Minibinder design against a Campylobacter mercury transporter

Target, a Campylobacter mercury transporter (possibly a single domain of it): MRKFIIILLFCSSVFANKTYEIKVDGMHCPLCTAMVRGAVLKVKGIIKARATLDDKMLRVEAEDSVEKQSILDAIATTGYKGEFIE

Starting binder, 63 residues in three helices: SDFYERAYRFFKENMEEWSLEELKEVLEEIEEFYESASEEAKEKIKKIIELIKEFIKKKEEES

Structure prediction before any mutation:
């Protein structure tokens, strides 16, 4: 008895967005947060960027294909330095 | 030379790609900052506010 096995690729590939938390100690005012958010939003695949001054955190929603170094490089263009929180 | 001029240049060079929602959100935050700023800083912050409003107007006219 011969059966043709049709290998259907399961949509088990994860296309889930990722959320990153990045410490940006240099953000001290709304101009700083706006610049950092704006720089990160230019990176292809970034969906959302939110900054809070209370804890100096940037929260970034990005497509899974986005490289973390691209986010750090974008932040650096503002003159600030980011560090990912593990 | 100073922080406000650097911020102004940054916004002018980068806000064209921002969504209307992002521009309006940033405007609200910076307007609140304006209200609490020193008199010297208010003049510089006002230039940035006017720039953001110009970008908002452009995007609204494109829709």
């Amino acid at each position: 008895m011969r059966k043709f096995i049709i290998i259907l690729l399961f949509c088990s590939s994860v296309f889930a967005n990722k959320t990153y938390e990045i410490k940006v100690d240099g953000m001290h005012c709304p101009l700083c947060t706006a610049m950092v958010r704006g720089a990160v939003l230019k990176v292809k695949g970034i969906i959302k960027a939110r900054a809070t001054l209370d804890d100096k955190m940037l929260r970034v929603e990005a497509e899974d294909s986005v490289e973390k170094q691209s986010i750090l490089d974008a932040i650096a263009t503002t003159g600030y330095k980011g560090e990912f929180i593990e | 030379s100073d922080f406000y001029e650097r911020a102004y240049r940054f916004f002018k060079e980068n806000m064209e790609e921002w969504s209307l929602e992002e521009l309006k959100e940033v405007l609200e935050e910076i307007e609140e900052f304006y209200e609490s700023a020193s008199e010297e800083a208010k003049e510089k912050i006002k230039k940035i506010i006017e720039l953001i409003k110009e970008f908002i107007k452009k995007k609204e006219e494109e829709s």

The site was a largely helical face of the target, with Leu31, Ala34 and Met35 forming a hydrophobic center. Cys29, Pro30 and Cys32 lay at one end, Gly38 and Leu41 toward the other, and Arg37, Lys42 and Thr78 along the edges. The starting binder covered the center with Phe3, Tyr4, Ala7, Phe10 and Phe11 from helix 1, Val26, Ile30 and Phe33 from helix 2, and Ile48 from helix 3. Its Glu22, Glu25 and Glu29 formed salt bridges with target Arg37.

All structures and binding effects here were computed, not measured at the bench. Each mutant was built on, and compared with, the incumbent: the best design up to that point.

1. Introducing E17Q+I30V gave no appreciable shift in predicted binding. In helix 1, Glu17 had only grazed target Lys42, whereas Gln17 rested against it. In helix 2, Val30 kept the contact that Ile30 had made with target Leu31, despite being a carbon smaller. These conservative mutations seemed to be tolerated together, and the starting design remained the incumbent.

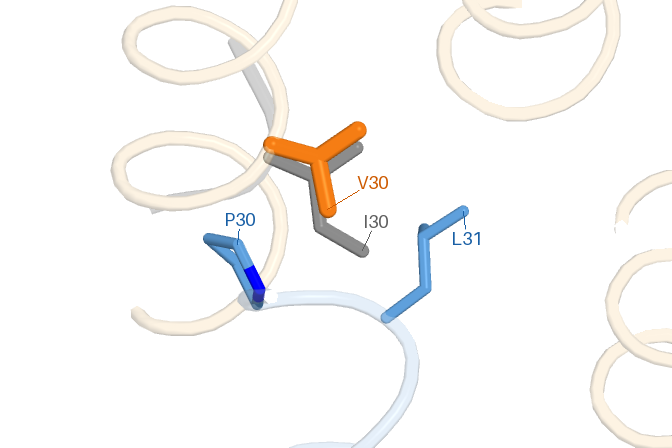
Close-up of I30V beside target Pro30 and Leu31, with the old side chain in gray, the new one in orange and target residues in blue. In every panel, a dashed line is a polar contact in that particular model; only those that persist from model to model count as bonds in the text.

2. In the presence of F10H+E29H, modeled binding appeared diminished. Binder Phe10 had spanned target Met35, Ala39 and Thr78, but the smaller, more polar histidine reached only Met35. His29 gave up the salt bridge to target Arg37 and merely brushed Pro30. Binder Glu22 also lost Arg37 and Leu41, although Trp18 picked up Ala34. Reduced hydrophobic cover, lost charge pairing or both could have been responsible.

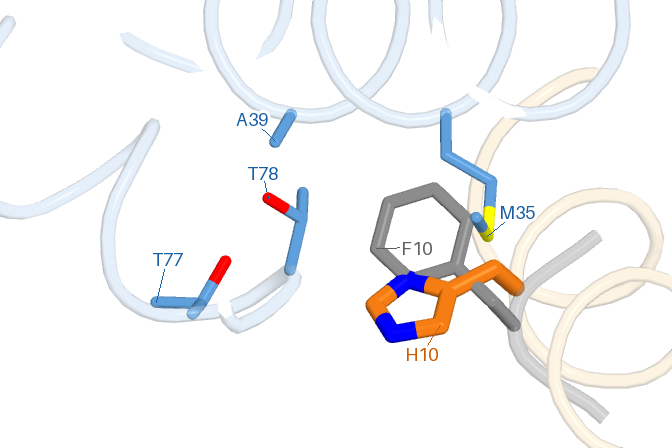
F10H shown with target Met35, Ala39, Thr77 and Thr78.

3. When F11S+E25D+I30V went into the binder, predicted affinity fell steeply. No reliable bound arrangement emerged, so only the old contacts offered clues. Binder Phe11 had covered target Leu31, Ala34 and Met35, which a small, polar serine could hardly do, and Glu25 had paired with target Arg37 and Arg50. Since I30V had been tolerated earlier, suspicion fell on the missing ring and the shortened acid.

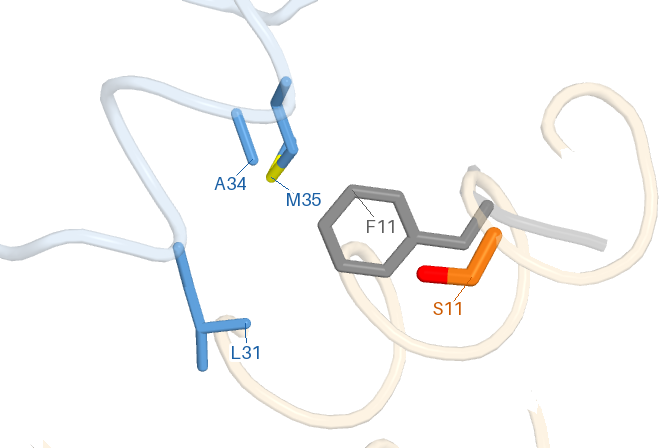
F11S shown with target Leu31, Ala34 and Met35.

4. Seemingly, the F3D+I48V mutant had a lower computed affinity than the incumbent. Near the start of helix 1, Phe3 had lain across target Cys29, Leu31, Cys32 and Met35; Asp3 retained only Cys32. Val48 still met target Leu31, which gained binder Ala7 as a neighbor but lost Phe33, and binder Glu22 lost its salt bridge. Placing a charge on a nonpolar patch was the likelier cost, though it was not tested alone.

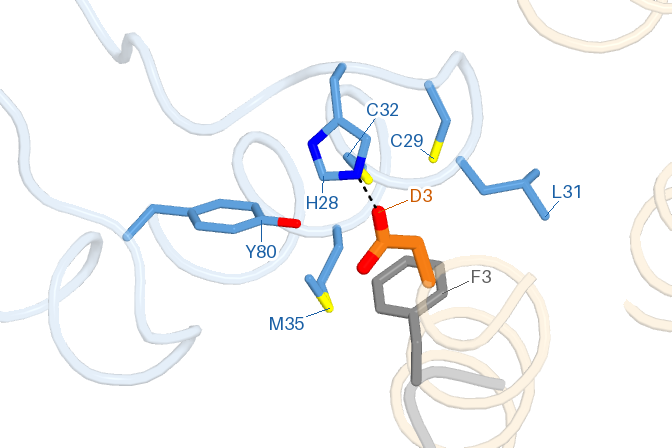
F3D among target residues including Cys29, Leu31, Cys32 and Met35.

5. Should the binder carry E22D+I30V, the prediction ran, its affinity would fall. In helix 2, Asp22 stayed against target Leu41 but no longer formed the salt bridge that Glu22 had made with Arg37. Val30 again held on to target Leu31. That pointed toward E22D, perhaps because the shorter side chain kept a negative charge at the interface without pairing it.

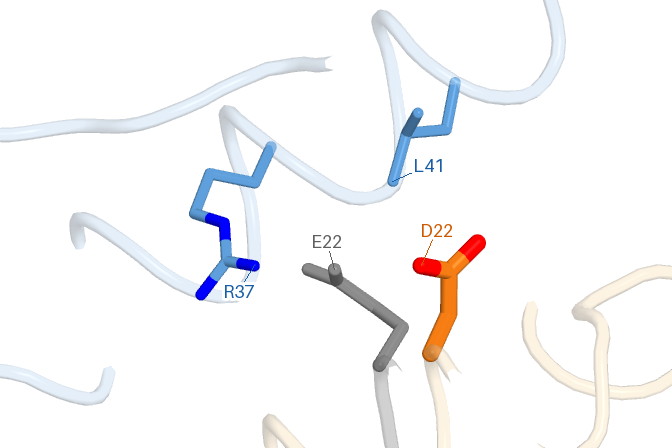
E22D beside target Arg37 and Leu41.

6. If R6Y+A7L+F10W was applied, binding was expected to go down. Binder Arg6 had scarcely reached target Thr78, while Tyr6 lay against Met35 and hydrogen-bonded to the backbone of Thr77 and Thr78. Leu7 added target Leu31 to the Met35 contact of Ala7, and Trp10 traded target Thr78 for Gly38. However, binder Phe3 came away from Cys29, Leu31 and Met35. The enlarged side chains may together have crowded helix 1, and none was carried forward.

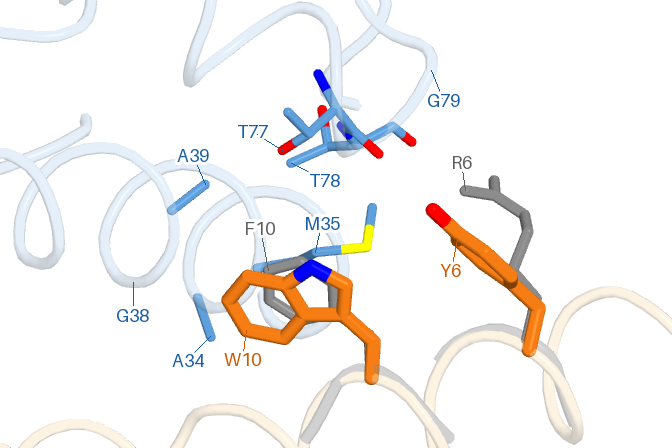
F10W and R6Y with target residues including Met35, Gly38, Ala39, Thr77 and Thr78.

7. Introducing R6Y+E22N brought a large improvement in predicted binding. Unlike the arginine it replaced, binder Tyr6 settled onto target Met35 and Thr78 and hydrogen-bonded to the Thr78 backbone, this time with Phe3 undisturbed. Asn22 kept target Leu41 without the Arg37 salt bridge, and binder Glu25 lost its bridge to Arg37 too. Binder Glu17 and Ile30 gained target Lys42 and Pro30, respectively. Tyrosine plausibly suited this edge by offering both a ring and a hydroxyl, although neither mutation was isolated. This mutant became the incumbent.

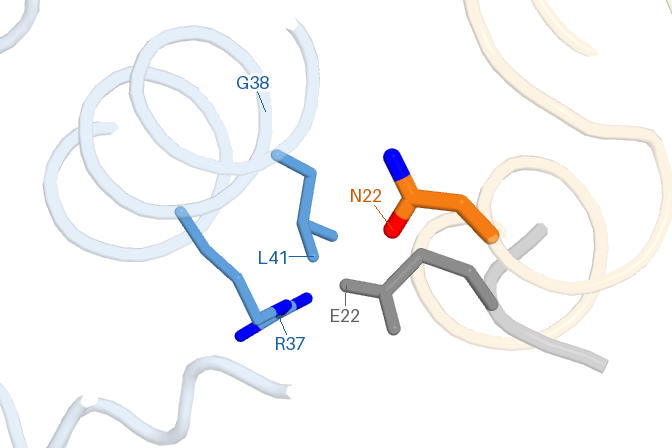
E22N beside target Arg37, Gly38 and Leu41.

8. With Y4L+V26Y+I30T present, modeled binding appeared greatly diminished, and the binder could not be placed with confidence. In the incumbent, Tyr4 had touched target Leu31, Val26 had faced Ala34, and Ile30 had covered Pro30 and Leu31. A tyrosine may have been too bulky for position 26, while the other mutations could have thinned the nonpolar shell around Leu31.

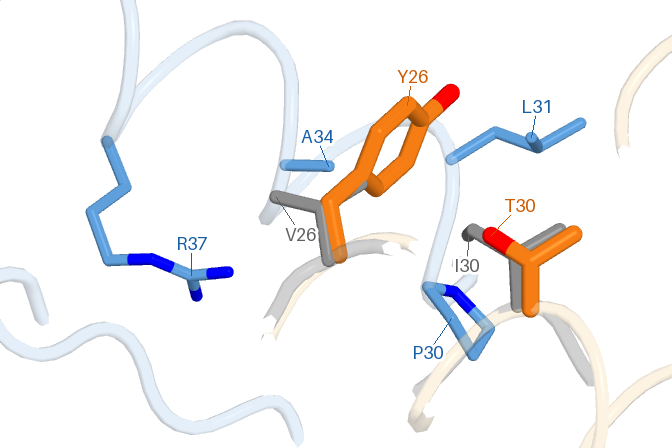
V26Y and I30T laid onto the earlier design's pose, with target Pro30, Leu31, Ala34 and Arg37.

9. When W18H+E29T was put into the binder, computed affinity dropped sharply. In the loop after helix 1, His18 kept the tryptophan's contacts with target Gly38 and Lys42, adding Leu41 and a hydrogen bond to the Gly38 backbone. Thr29 touched target Pro30 but gave up the salt bridge to Arg37, which paired with binder Glu25 instead. Binder Val26 lost Ala34, and Ile30 lost Pro30. The new contacts apparently could not replace the large ring, the Glu29 pairing or both.

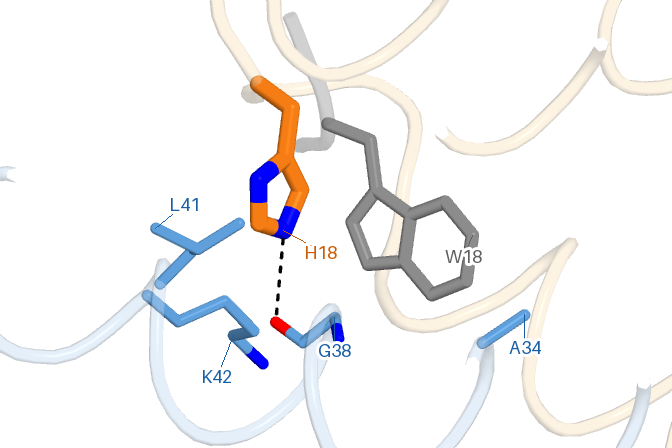
W18H with target Ala34, Gly38, Leu41 and Lys42.

10. The predicted affinity of Y4F+V26L was, it seemed, far lower than the incumbent's. Lacking the hydroxyl, binder Phe4 made no lasting contact where Tyr4 had met target Leu31. Leu26 still touched target Ala34, but binder Tyr6, Glu17 and Ile30 lost their packing against Thr78, Lys42 and Leu31, respectively. Such scattered losses suggested that one or both of these modest mutations had changed how the binder sat.

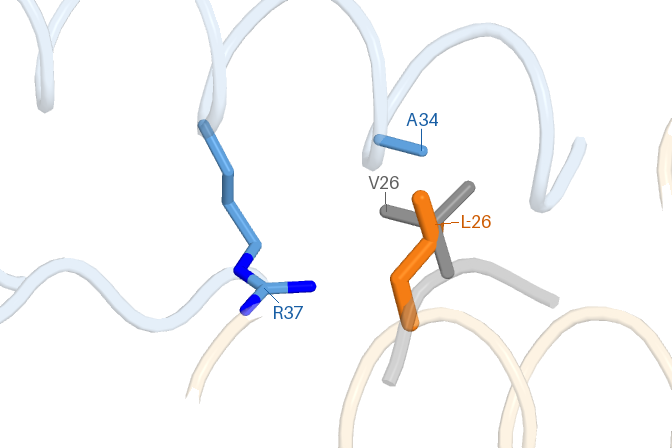
V26L beside target Ala34 and Arg37.

11. Were the binder to carry F10V+F33D, its affinity was predicted to fall a long way. There was no dependable model of the complex. Binder Phe10 had covered target Met35 and Thr78, and Phe33 had covered Cys29, Pro30 and Leu31. Removing a ring from each of the main binding helices, and replacing one with a charge, probably left too little hydrophobic surface.

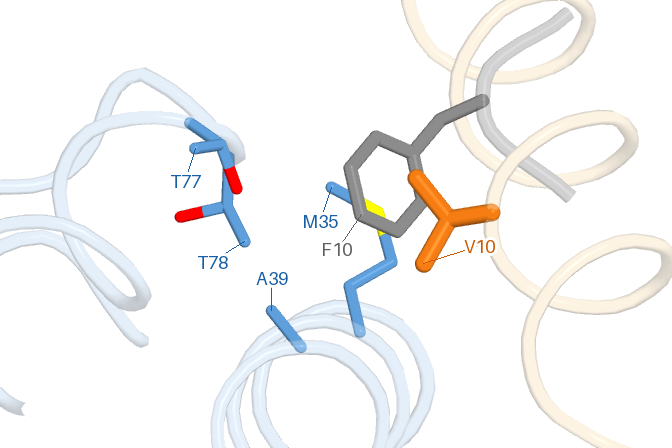
F10V with target Met35, Ala39, Thr77 and Thr78.

12. If Y4F+Y6V+N22S was applied, computed binding went down heavily, leaving the binder's position uncertain. Valine could not reproduce the side-chain hydrogen bond from binder Tyr6 to the backbone of target Thr78, and had less reach toward Met35. That was a plausible cause, but the contacts of Tyr4 with target Leu31 and Asn22 with Leu41 were also at stake, and Y4F had already featured in a large decline.

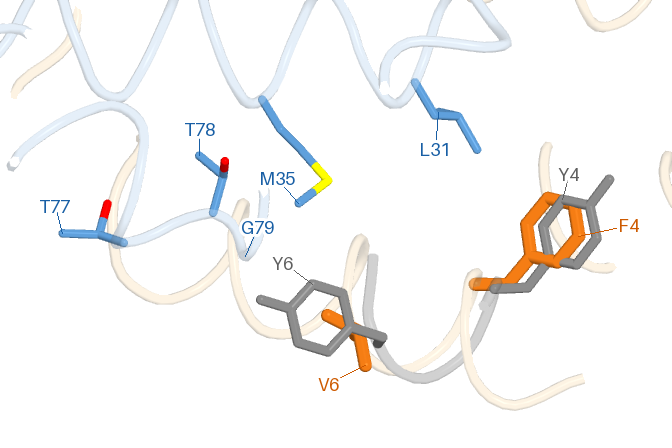
Y6V and Y4F with target Leu31, Met35, Thr77, Thr78 and Gly79.

13. Introducing F3W+F10R produced a large decline in predicted binding and no trustworthy bound structure. Both binder phenylalanines had bordered target Met35, with Phe3 also fitting against Cys29, Leu31 and Cys32, and Phe10 against Thr78. Tryptophan may have been too large for the first spot, and a charged arginine poorly matched to the second.

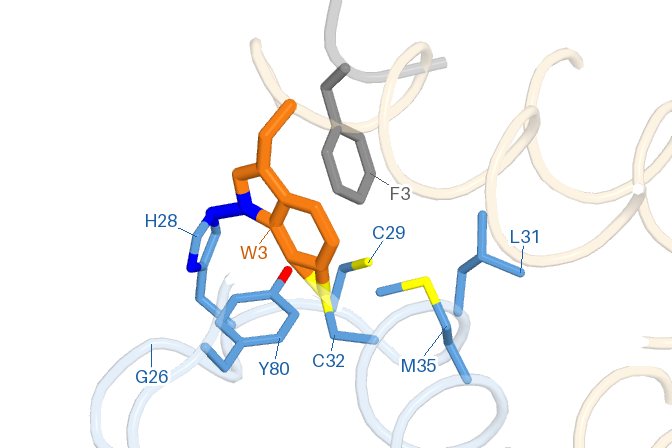
F3W among target residues including Cys29, Leu31, Cys32, Met35 and Tyr80.

14. In the presence of F11Y+F33V, modeled binding appeared much weaker. Binder Tyr11 preserved the contacts of Phe11 with target Leu31, Ala34 and Met35 and added a hydrogen bond to the Leu31 backbone. Val33 reached only target Pro30, losing Cys29 and Leu31. The cost could have come from that lost cover or from burying a hydroxyl in the hydrophobic center.

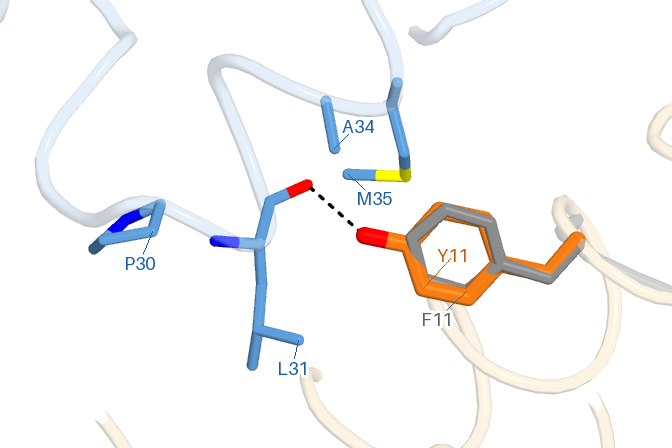
F11Y with target Pro30, Leu31, Ala34 and Met35.

15. When E25Q+E28R+F33Y went into helix 2, predicted affinity rose. Tyr33 covered target Cys29, Pro30 and Leu31 just as Phe33 had. Gln25, like the glutamate before it, only skimmed target Arg37, and position 28 had no stable contact either way. The contacts therefore did not explain the gain, though the helix had become less negatively charged. All three mutations passed into the new incumbent.

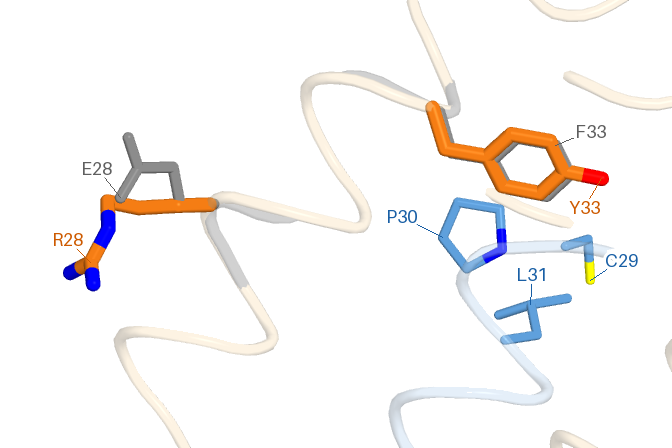
F33Y and E28R shown with target Cys29, Pro30 and Leu31.

16. Seemingly, V26T+S63Q had a higher computed affinity than the incumbent. Binder Val26 had rested on target Ala34; threonine, similar in size but bearing a hydroxyl, hydrogen-bonded to Arg37 instead. Binder Asn22 also gained a hydrogen bond to that arginine, and Gln25 closed against it. The C-terminal residue 63 made no lasting contact before or after, so V26T was the more probable contributor. Both mutations were carried forward.

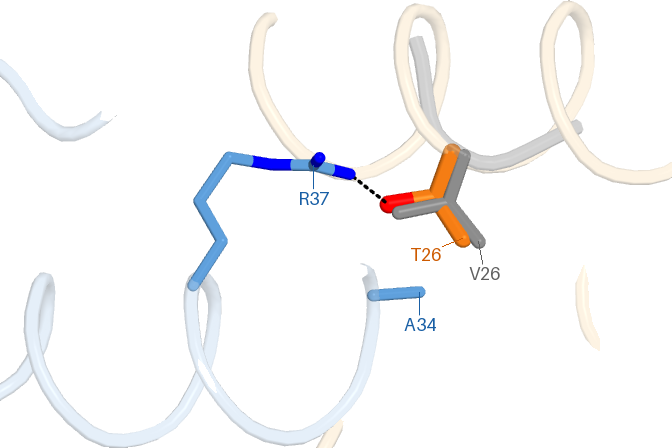
V26T beside target Ala34 and Arg37.

17. Should the binder carry A7I+Q25H, its affinity was expected to fall. His25 lay against target Arg37 much as Gln25 had. Ile7 reached target Leu31 as well as Met35, but binder Phe3 lost Met35 and Phe11 lost Leu31. This echoed the mutant containing A7L and suggested that extra bulk at position 7 displaced the neighboring rings. The incumbent stood.

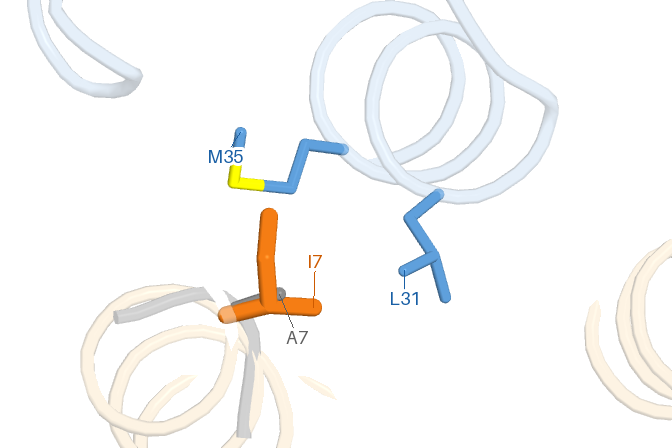
A7I beside target Leu31 and Met35.

The best design overall was mutant 16, which carried R6Y+E22N+E25Q+V26T+E28R+F33Y+S63Q relative to the start. It was predicted to bind far better than the starting design, with a confidently modeled interface.

Final binder: SDFYEYAYRFFKENMEEWSLENLKQTLREIEEYYESASEEAKEKIKKIIELIKEFIKKKEEEQ

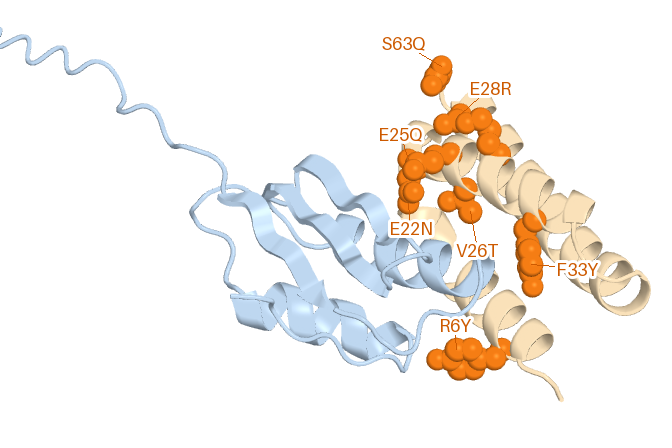
The whole final complex, with the target in pale blue, the binder in pale orange and side chains that differ from the start as orange spheres.

Against this target, the predictions favored an aromatic shell around Leu31 and Met35. Binder Phe3, Tyr4, Phe10, Phe11 and a ring at position 33 supplied it, supported by aliphatic side chains at 30 and 48 and a small alanine at 7. Tyrosine at binder position 6 extended the cover over Met35 while hydrogen-bonding to the backbone of target Thr78.

At the rim, the favored design surrounded target Arg37 with a salt bridge from binder Glu29 and the neutral, polar side chains of Asn22, Gln25 and Thr26. Binder Trp18 lay over target Gly38 and Lys42, while Asn14 and Glu17 gave that lysine a hydrogen bond and a salt bridge.

The predictions disfavored mutants that replaced the interface rings with small or charged residues, or added bulk at binder positions 7 and 26. Even ring-for-ring swaps at 3, 4, 10 and 11 appeared only in poorer mutants, and new contacts were no guarantee of a gain when established ones were lost. Because the mutations always came in groups, these preferences for individual positions remained inferences.